Researcher: The target is a heavy-metal-associated domain-containing protein from Actinomycetota: MSETTLSIPGIHCEHCQSSIEGALGELEGVRSARVSVPERTVDVDYDESVVDIDAIKDTILEQGYDLPA

The starting antibody Fv has a heavy chain (HC) and a light chain (LC), each numbered sequentially: VH: QVQLQQSGAELMKPGASVKISCKSTGYDFTEYWMEWIKQRPGHGLEWIGEIFAGAGLTNYNEKFKGKATFTADTSSNTAYMQLSSLTFEDSAVYYCARFDYDDDAPGMSYWGQGTSVTVSS VL: DIVMTQSPSSLSASLGGRVTITCKASQDVRNMVGWYQHRPGKGPRLLIHYASNLAPGIPSRFSGGGSGRDYSFNISNLEPEDIATYYCLQDFNTPTFGGGTKLEIK

Modelled complex:
Amino acid sequence: MSETTLSIPGIHCEHCQSSIEGALGELEGVRSARVSVPERTVDVDYDESVVDIDAIKDTILEQGYDLPA
Amino acid sequence: QVQLQQSGAELMKPGASVKISCKSTGYDFTEYWMEWIKQRPGHGLEWIGEIFAGAGLTNYNEKFKGKATFTADTSSNTAYMQLSSLTFEDSAVYYCARFDYDDDAPGMSYWGQGTSVTVSS
Amino acid sequence: DIVMTQSPSSLSASLGGRVTITCKASQDVRNMVGWYQHRPGKGPRLLIHYASNLAPGIPSRFSGGGSGRDYSFNISNLEPEDIATYYCLQDFNTPTFGGGTKLEIK
């Protein structure tokens, strides 16, 4: 199991939270995804044998959010 | 209540740096993002970036990386923006604004009065 | 960056009248559009958030609507204090403003 925190500057409200948590929750290998609206982050716990960080980032990008380099 | 008070107008030479302050009162400075906005006459409004003083987080519009630097002093509830290597294109009114993400009114609900920066030879 | 194309750039209307301002986004912004009023000599003021919701204390003669890429803003029963420049803002991604609409009342 791995965990990561990703900065998502476009998180501005509960609608953003629902979109990101919902999309990551459907991704196989993701145990949990928790958005902080005040900090504009998502904390992701995942099984690195099933999903990698690039797939997690791609899922967020597919929702239309920018990710900092 | 909520008030954002900005520092006064600045007259600057090309190549210099300037630091604009935005003092917050009436709320917990550490719980909200502070936005920075540029307004050039005839060019509308541009988002420069933001700072979250509670966790020392910053986000910059790529266009302003290397131009703008955000800091904050939580003991004085004051956010700062430094503009470096000033050019004539930096002449503008600069605003700070608190971003509210409460369900009632998410957005830039409280704004400072603006700080005019004039870059002139 | 997402481009917000705001129309018209200026307009003139009579007291008690009605105006409509539009913004078209270069991509779907999922209703994450705010409308701001900028009166001369004052800081901007949030009027509408999430495309259609009135901000606290804003009169119901201001309204917003739209979805996807196409957003609109309406002022009815125009009053003298409505003389201002109006901006749309998307904050789905890197925040970007429309070009502004300068409203005059004749």
């Amino acid at each position: 199991m791995s965990e990561t925190t990703l900065s998502i500057p476009g998180i501005h409200c509960e609608h953003c939270q629902s979109s990101i948590e919902g999309a990551l929750g459907e991704l196989e290998g993701v145990r949990s995804a928790r958005v902080s609206v005040p900090e504009r982050t998502v904390d992701v716990d995942y099984d690195e044998s099933v999903v990698d960080i690039d797939a997690i980032k791609d899922t967020i990008l597919e929702q239309g959010y920018d990710l900092p380099a | 209540q909520v008030q954002l008070q900005q520092s006064g107008a600045e007259l600057m030479k090309p190549g210099a740096s300037v630091k604009i302050s935005c003092k917050s009162t009436g709320y917990d400075f550490t719980e909200y993002w502070m936005e920075w906005i540029k307004q050039r006459p005839g060019h509308g409004l541009e988002w420069i970036g933001e700072i979250f003083a509670g966790a020392g987080l910053t986000n910059y519009n790529e266009k302003f990386k290397g131009k703008a630097t955000f800091t904050a002093d939580t003991s004085s509830n004051t956010a700062y923006m430094q503009l470096s290597s000033l050019t004539f294109e930096d002449s503008a009114v600069y605003y700070c604004a608190r971003f509210d993400y409460d369900d009632d009114a998410p957005g830039m609900s409280y704004w400072g009065q603006g700080t005019s920066v004039t870059v002139s030879s | 960056d997402i481009v917000m194309t705001q129309s018209p750039s200026s307009l003139s209307a009579s007291l008690g009248g009605r105006v409509t301002i539009t913004c078209k986004a270069s991509q779907d912004v999922r209703n994450m559009v705010g409308w701001y009023q900028h009166r001369p000599g004052k800081g901007p003021r949030l009027l509408i958030h999430y495309a259609s919701n009135l901000a606290p204390g804003i009169p119901s003669r201001f309204s917003g609507g739209g979805s996807g890429r196409d957003y609109s803003f309406n002022i009815s029963n125009l009053e003298p204090e409505d003389i201002a420049t109006y901006y749309c803002l998307q904050d789905f991604n890197t925040p970007t403003f429309g070009g502004g609409t300068k409203l005059e009342i004749k």

Modeller: All structures and substitution effects here come from computational predictions, not measurements.

Researcher: The first variant changes HC phenylalanine 52 to methionine, HC alanine 55 to threonine and LC asparagine 93 to histidine. Phe52 rests against target Pro38 and Glu39, Ala55 grazes that glutamate, and Asn93 hydrogen-bonds to target Gly64 and Asp66. True or false: this costs some binding.

Modeller: False; predicted binding is retained, and the starting design remains the current lead. Neither new HC residue holds a contact, but LC His93 still bonds to both partners, which may help preserve the fit.

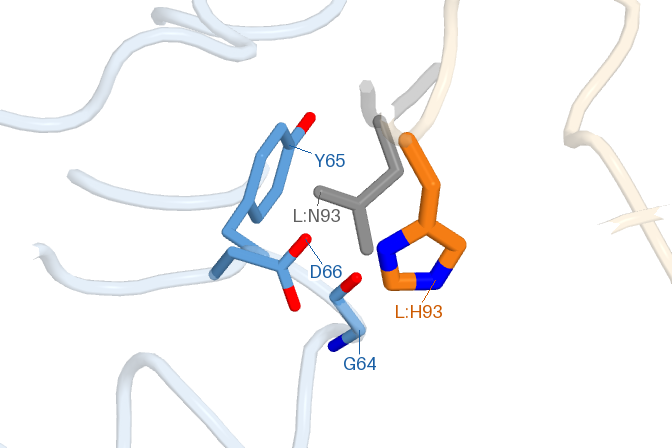
LC asparagine 93 to histidine, with the old side chain gray, the new one orange, and target Gly64, Tyr65 and Asp66 blue. Each close-up shows one of several predicted models, with close polar atoms joined by dashes; the text counts only contacts that most of the models share.

Researcher: LC Asp91 lies against target His12 and makes a backbone hydrogen bond to it. How does aspartate 91 to glutamate affect affinity?

Modeller: No discernible effect is predicted, so the current lead stands. The packing goes but the bond survives, plausibly because a backbone bond depends little on side-chain length.

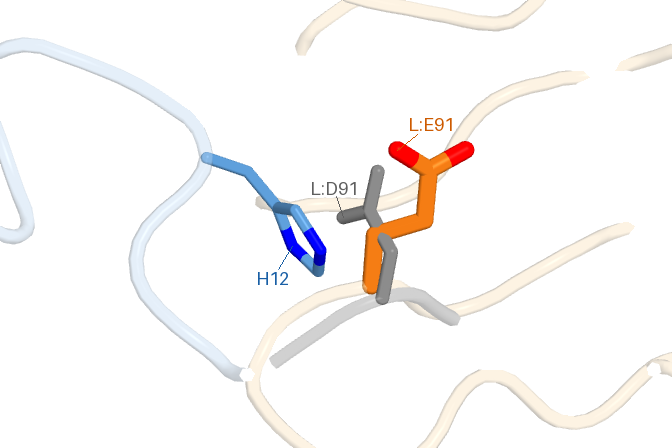
LC aspartate 91 to glutamate, beside target His12.

Researcher: HC Trp33 bonds to the target's Pro38 backbone and leans on its Arg40, while HC Tyr101 covers target Val37 and Pro38. Changing tryptophan 33 to glutamine and tyrosine 101 to isoleucine would impair recognition. True?

Modeller: True, predicted recognition is severely impaired, and the antibody cannot be placed reliably. Losing two broad rings probably removes important packing, though their separate effects are unknown.

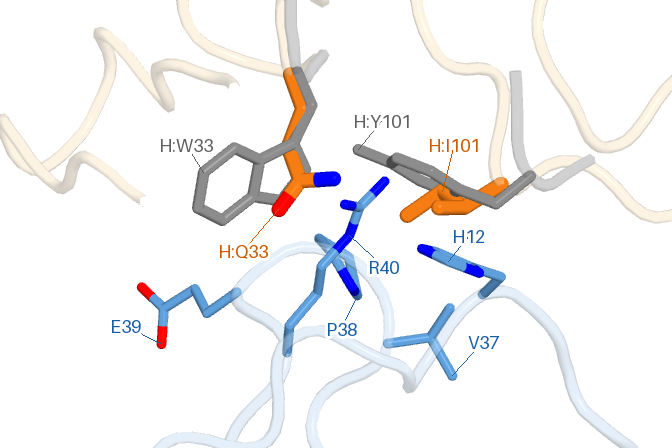
HC tryptophan 33 to glutamine and tyrosine 101 to isoleucine, overlaid on the earlier pose near target Val37, Pro38 and Arg40.

Researcher: HC Leu57 sits against target Glu39. Which binds more strongly, leucine 57 to tyrosine or the current lead?

Modeller: The variant is predicted to be stronger and becomes the current lead. HC Tyr57 only brushes target Glu39 and Thr41, so the contacts do not explain the gain.

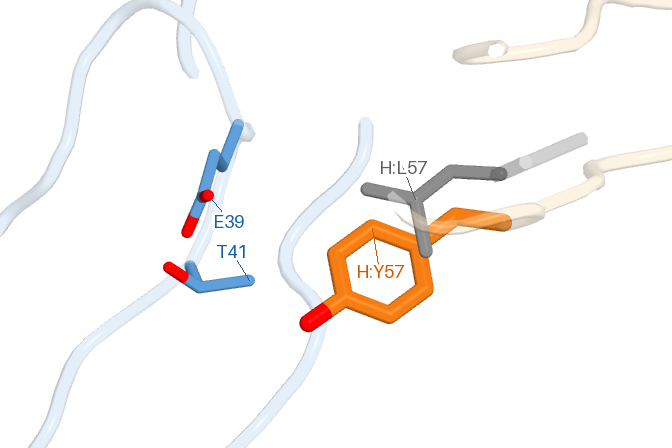
HC leucine 57 to tyrosine, beside target Glu39 and Thr41.

Researcher: HC Glu31 grazes target Pro38, and HC Pro106 grazes target His12. True or false: glutamate 31 to lysine with proline 106 to valine sacrifices binding.

Modeller: False; predicted binding improves, and both carry forward. HC Lys31 has no stable contact, whereas HC Val106 nestles against target His12 and Cys13. That added packing may help, but neither substitution is tested alone.

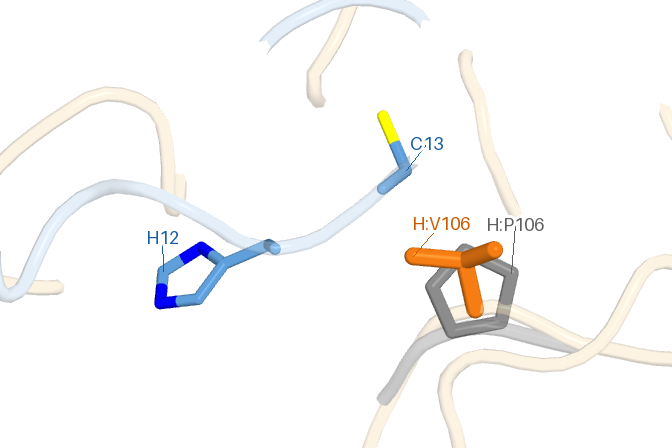
HC proline 106 to valine, beside target His12 and Cys13.

Researcher: Evaluate HC phenylalanine 52 to leucine, HC tyrosine 57 to tryptophan and LC arginine 30 to glutamine. On the target, the phenylalanine covers Pro38 and Glu39, the tyrosine skims Glu39 and Thr41, and the arginine bonds to the Gln63 backbone.

Modeller: Predicted affinity decreases sharply, with no dependable binding arrangement. Lost ring packing, added bulk or a lost hydrogen bond could each contribute.

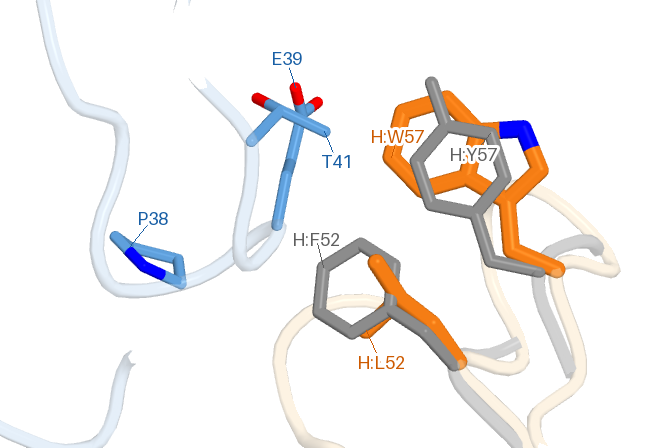
HC tyrosine 57 to tryptophan and phenylalanine 52 to leucine, overlaid on the earlier pose near target Pro38, Glu39 and Thr41.

Researcher: Next come HC phenylalanine 29 to isoleucine, HC phenylalanine 99 to tyrosine, LC methionine 32 to phenylalanine and LC proline 95 to tryptophan. Phe99 touches target His12, Met32 touches target His12 and Cys16, and the others lack stable contacts. Would recognition suffer?

Modeller: Yes, greatly, in the prediction. HC Tyr99 and LC Trp95 meet target His12, LC Phe32 meets target Cys13 and Cys16, and HC Ile29 stays unengaged. Three enlarged side chains may crowd this patch, although the contacts alone do not explain the loss.

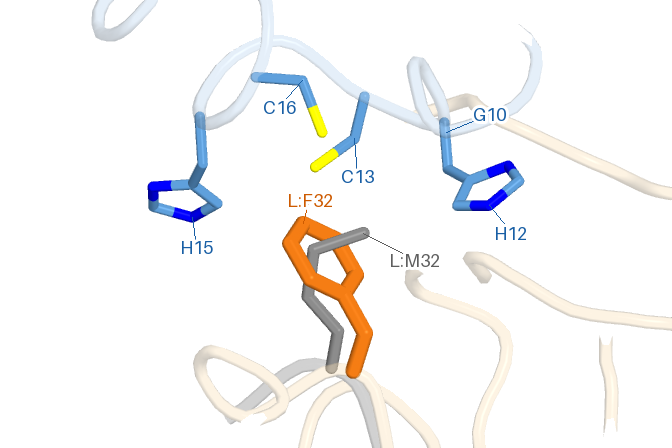
LC methionine 32 to phenylalanine, near target His12, Cys13 and Cys16.

Researcher: Rank this HC variant against the current lead: tryptophan 33 to phenylalanine, phenylalanine 52 to methionine, phenylalanine 99 to leucine and tyrosine 101 to valine. Phe99 contacts target His12, and the other rings cover target Val37 through Arg40.

Modeller: The current lead is expected to bind far more strongly. The variant has no trustworthy placement, suggesting that hydrophobicity cannot replace the size and shape of these rings taken together.

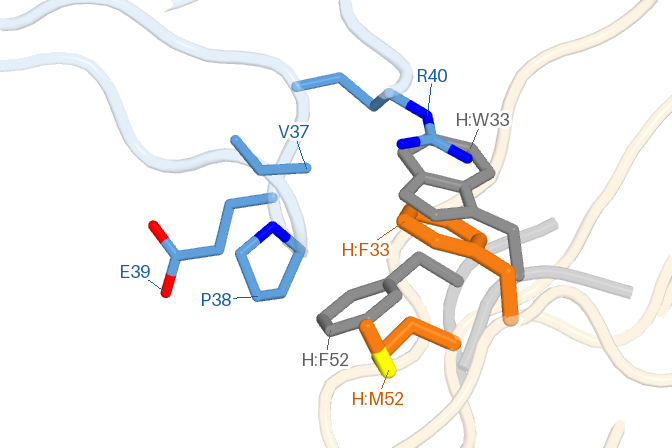
HC tryptophan 33 to phenylalanine and phenylalanine 52 to methionine, near target Val37 through Arg40.

Researcher: Consider HC phenylalanine 52 to tyrosine, phenylalanine 99 to histidine and serine 109 to alanine. Phe52 meets target Pro38 and Glu39, Phe99 meets target His12, and Ser109 has no lasting contact. True or false: binding weakens.

Modeller: False; it gains predicted binding and becomes the current lead. Both new rings preserve the packing, HC Ala109 remains uninvolved, and HC His99 adds a hydrogen bond to target Arg40. Elsewhere, LC Met32 reaches target Cys13, while LC Tyr50 and Asp91 gain bonds to target His15 and His12, respectively. Histidine's ability to both pack and hydrogen-bond may contribute, though its effect is not isolated.

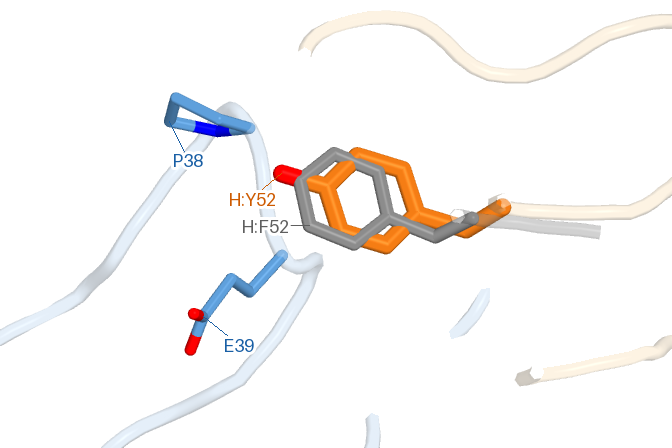
HC phenylalanine 52 to tyrosine, beside target Pro38 and Glu39.

Researcher: Evaluate HC tyrosine 52 to phenylalanine, HC aspartate 102 to glutamate, LC aspartate 91 to glutamate and LC proline 95 to phenylalanine. Tyr52 covers target Pro38 and Glu39, Asp91 touches and bonds to target His12, and the others hold no contact.

Modeller: Computed affinity increases, and all four carry forward. HC Phe52 packs as before, HC Glu102 stays unengaged, and LC Glu91 keeps only the backbone bond. LC Met32 loses target Cys13, but LC Phe95 now lies against target His12. That ring contact may outweigh the losses, though the credit cannot be assigned.

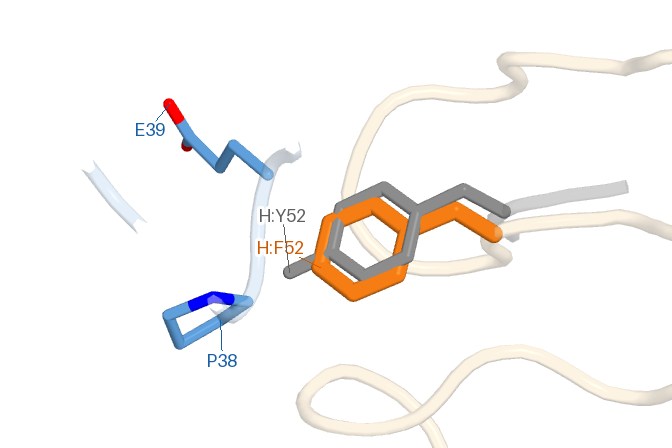
HC tyrosine 52 to phenylalanine, beside target Pro38 and Glu39.

Researcher: HC Trp33 and Phe52 hold target Pro38 through Arg40, and LC Tyr50 rests on target His15. HC tryptophan 33 to glutamate, HC phenylalanine 52 to histidine and LC tyrosine 50 to arginine would impair recognition. True?

Modeller: True, modelled recognition is badly impaired, and no convincing complex emerges. These charged or polar replacements probably fail to supply the original packing surfaces.

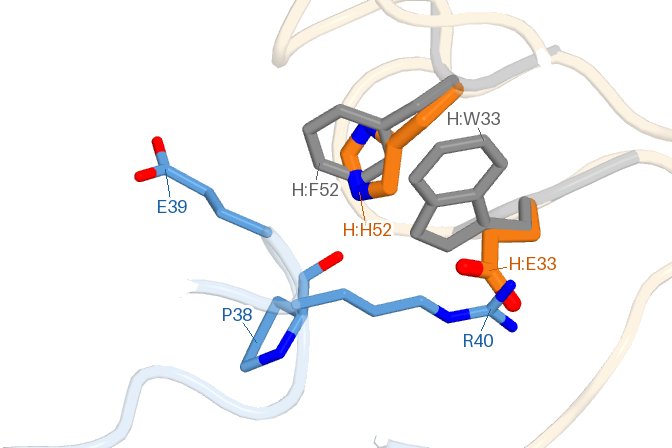
HC tryptophan 33 to glutamate and phenylalanine 52 to histidine, overlaid on the earlier pose near target Pro38, Glu39 and Arg40.

Researcher: How does HC phenylalanine 52 to valine alone, replacing the ring against target Pro38 and Glu39, rank against the current lead?

Modeller: The current lead is predicted to bind much more strongly, and the variant's placement is uncertain. Short, branched valine probably cannot span a surface that phenylalanine and tyrosine both reach. Methionine is tolerated in the first variant without a stable contact, however, so lost packing may be only part of the reason.

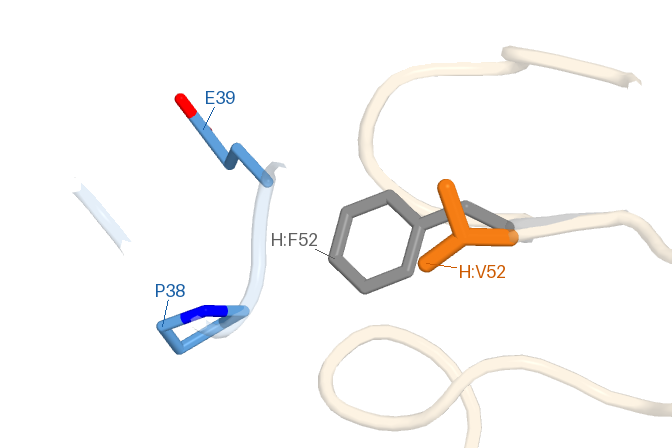
HC phenylalanine 52 to valine, overlaid on the earlier pose beside target Pro38 and Glu39.

Researcher: Take HC phenylalanine 52 to tyrosine, HC valine 106 to phenylalanine and LC asparagine 93 to glycine. Phe52 covers target Pro38 and Glu39, and Val106 touches target Cys13. Asn93 bonds to target His12, Gly64 and Asp66 and leans on target Tyr65. True or false: this costs binding.

Modeller: True, much predicted binding is lost. HC Tyr52 keeps its packing and HC Phe106 meets target His12 and Cys13, but LC Gly93 merely skims target Pro9, Gly10 and His12. The missing asparagine bonds are a likely cause, though bulk at HC 106 could also matter.

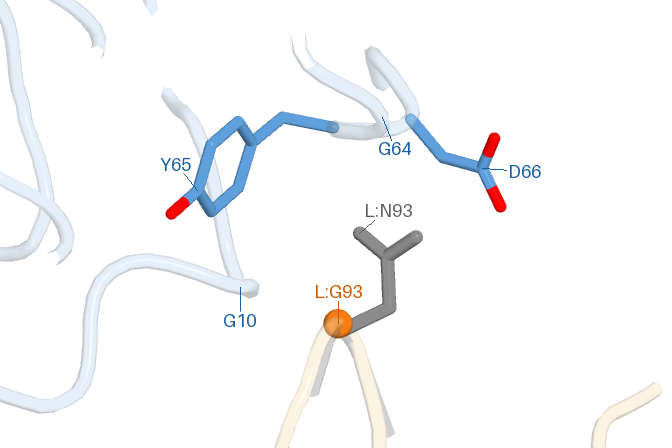
LC asparagine 93 to glycine, near target Gly10, Gly64, Tyr65 and Asp66.

Researcher: Starting from those same asparagine contacts, what does LC asparagine 93 to serine alone do to affinity?

Modeller: Predicted affinity falls steeply. LC Ser93 bonds only to target Asp66, and new contacts from HC Val106 and LC Glu91 to target His12 do not compensate. Serine seems too short to bridge target Gly64 and Asp66 as asparagine and histidine do.

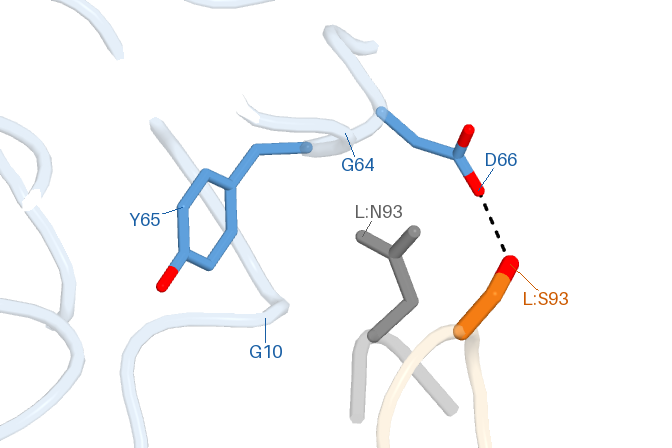
LC asparagine 93 to serine, near target Gly10, Gly64, Tyr65 and Asp66.

Researcher: LC Glu91 makes a backbone bond to target His12. Glutamate 91 to threonine would impair recognition. True?

Modeller: True, predicted recognition is far poorer. That bond persists, but HC Asn59 loses target Pro9, HC His99 loses its bond to target Arg40, and LC Asn93 loses target Tyr65. Neutral, branched threonine may shift the interface in a way that aspartate and glutamate do not.

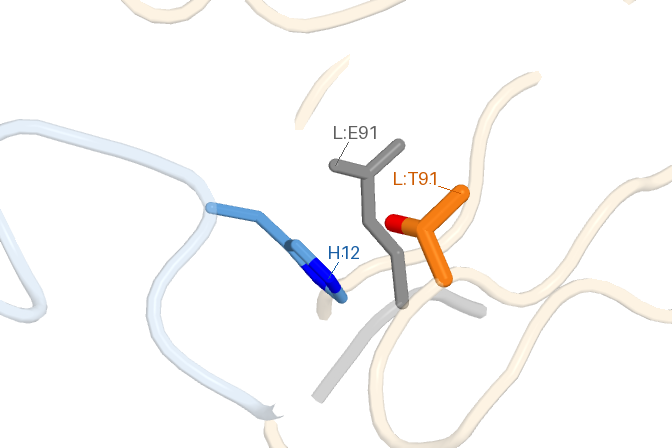
LC glutamate 91 to threonine, beside target His12.

Researcher: Which design is best overall?

Modeller: The current lead, carrying HC Lys31, Tyr57, His99, Glu102, Val106 and Ala109 with LC Glu91 and Phe95. Its interface is confidently modelled, and it is predicted to bind far better than the start: VH: QVQLQQSGAELMKPGASVKISCKSTGYDFTKYWMEWIKQRPGHGLEWIGEIFAGAGYTNYNEKFKGKATFTADTSSNTAYMQLSSLTFEDSAVYYCARHDYEDDAVGMAYWGQGTSVTVSS VL: DIVMTQSPSSLSASLGGRVTITCKASQDVRNMVGWYQHRPGKGPRLLIHYASNLAPGIPSRFSGGGSGRDYSFNISNLEPEDIATYYCLQEFNTFTFGGGTKLEIK

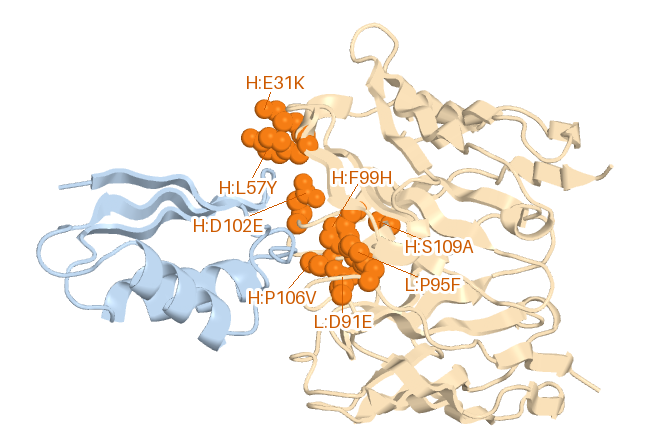
The final complex, with the target pale blue, the binder pale orange and side chains that differ from the start as orange spheres.

Researcher: What does this target want from a binder?

Modeller: The predictions favor broad aromatic side chains at HC 33, 52 and 101 around target Val37 through Arg40. That arginine forms salt bridges with HC Glu35 and Glu50, neither of which is varied. Around target His12 and Cys13, they favor histidine at HC 99, valine at HC 106 and phenylalanine at LC 95, each introduced alongside other substitutions, plus an acidic residue at LC 91. Tyrosine is preferred to leucine at HC 57, and LC 93 needs a polar side chain, such as asparagine, that reaches both target Gly64 and Asp66.

They argue against valine at HC 52, serine at LC 93, threonine at LC 91, replacing several interface rings at once, and enlarging several neighbors of target His12 together.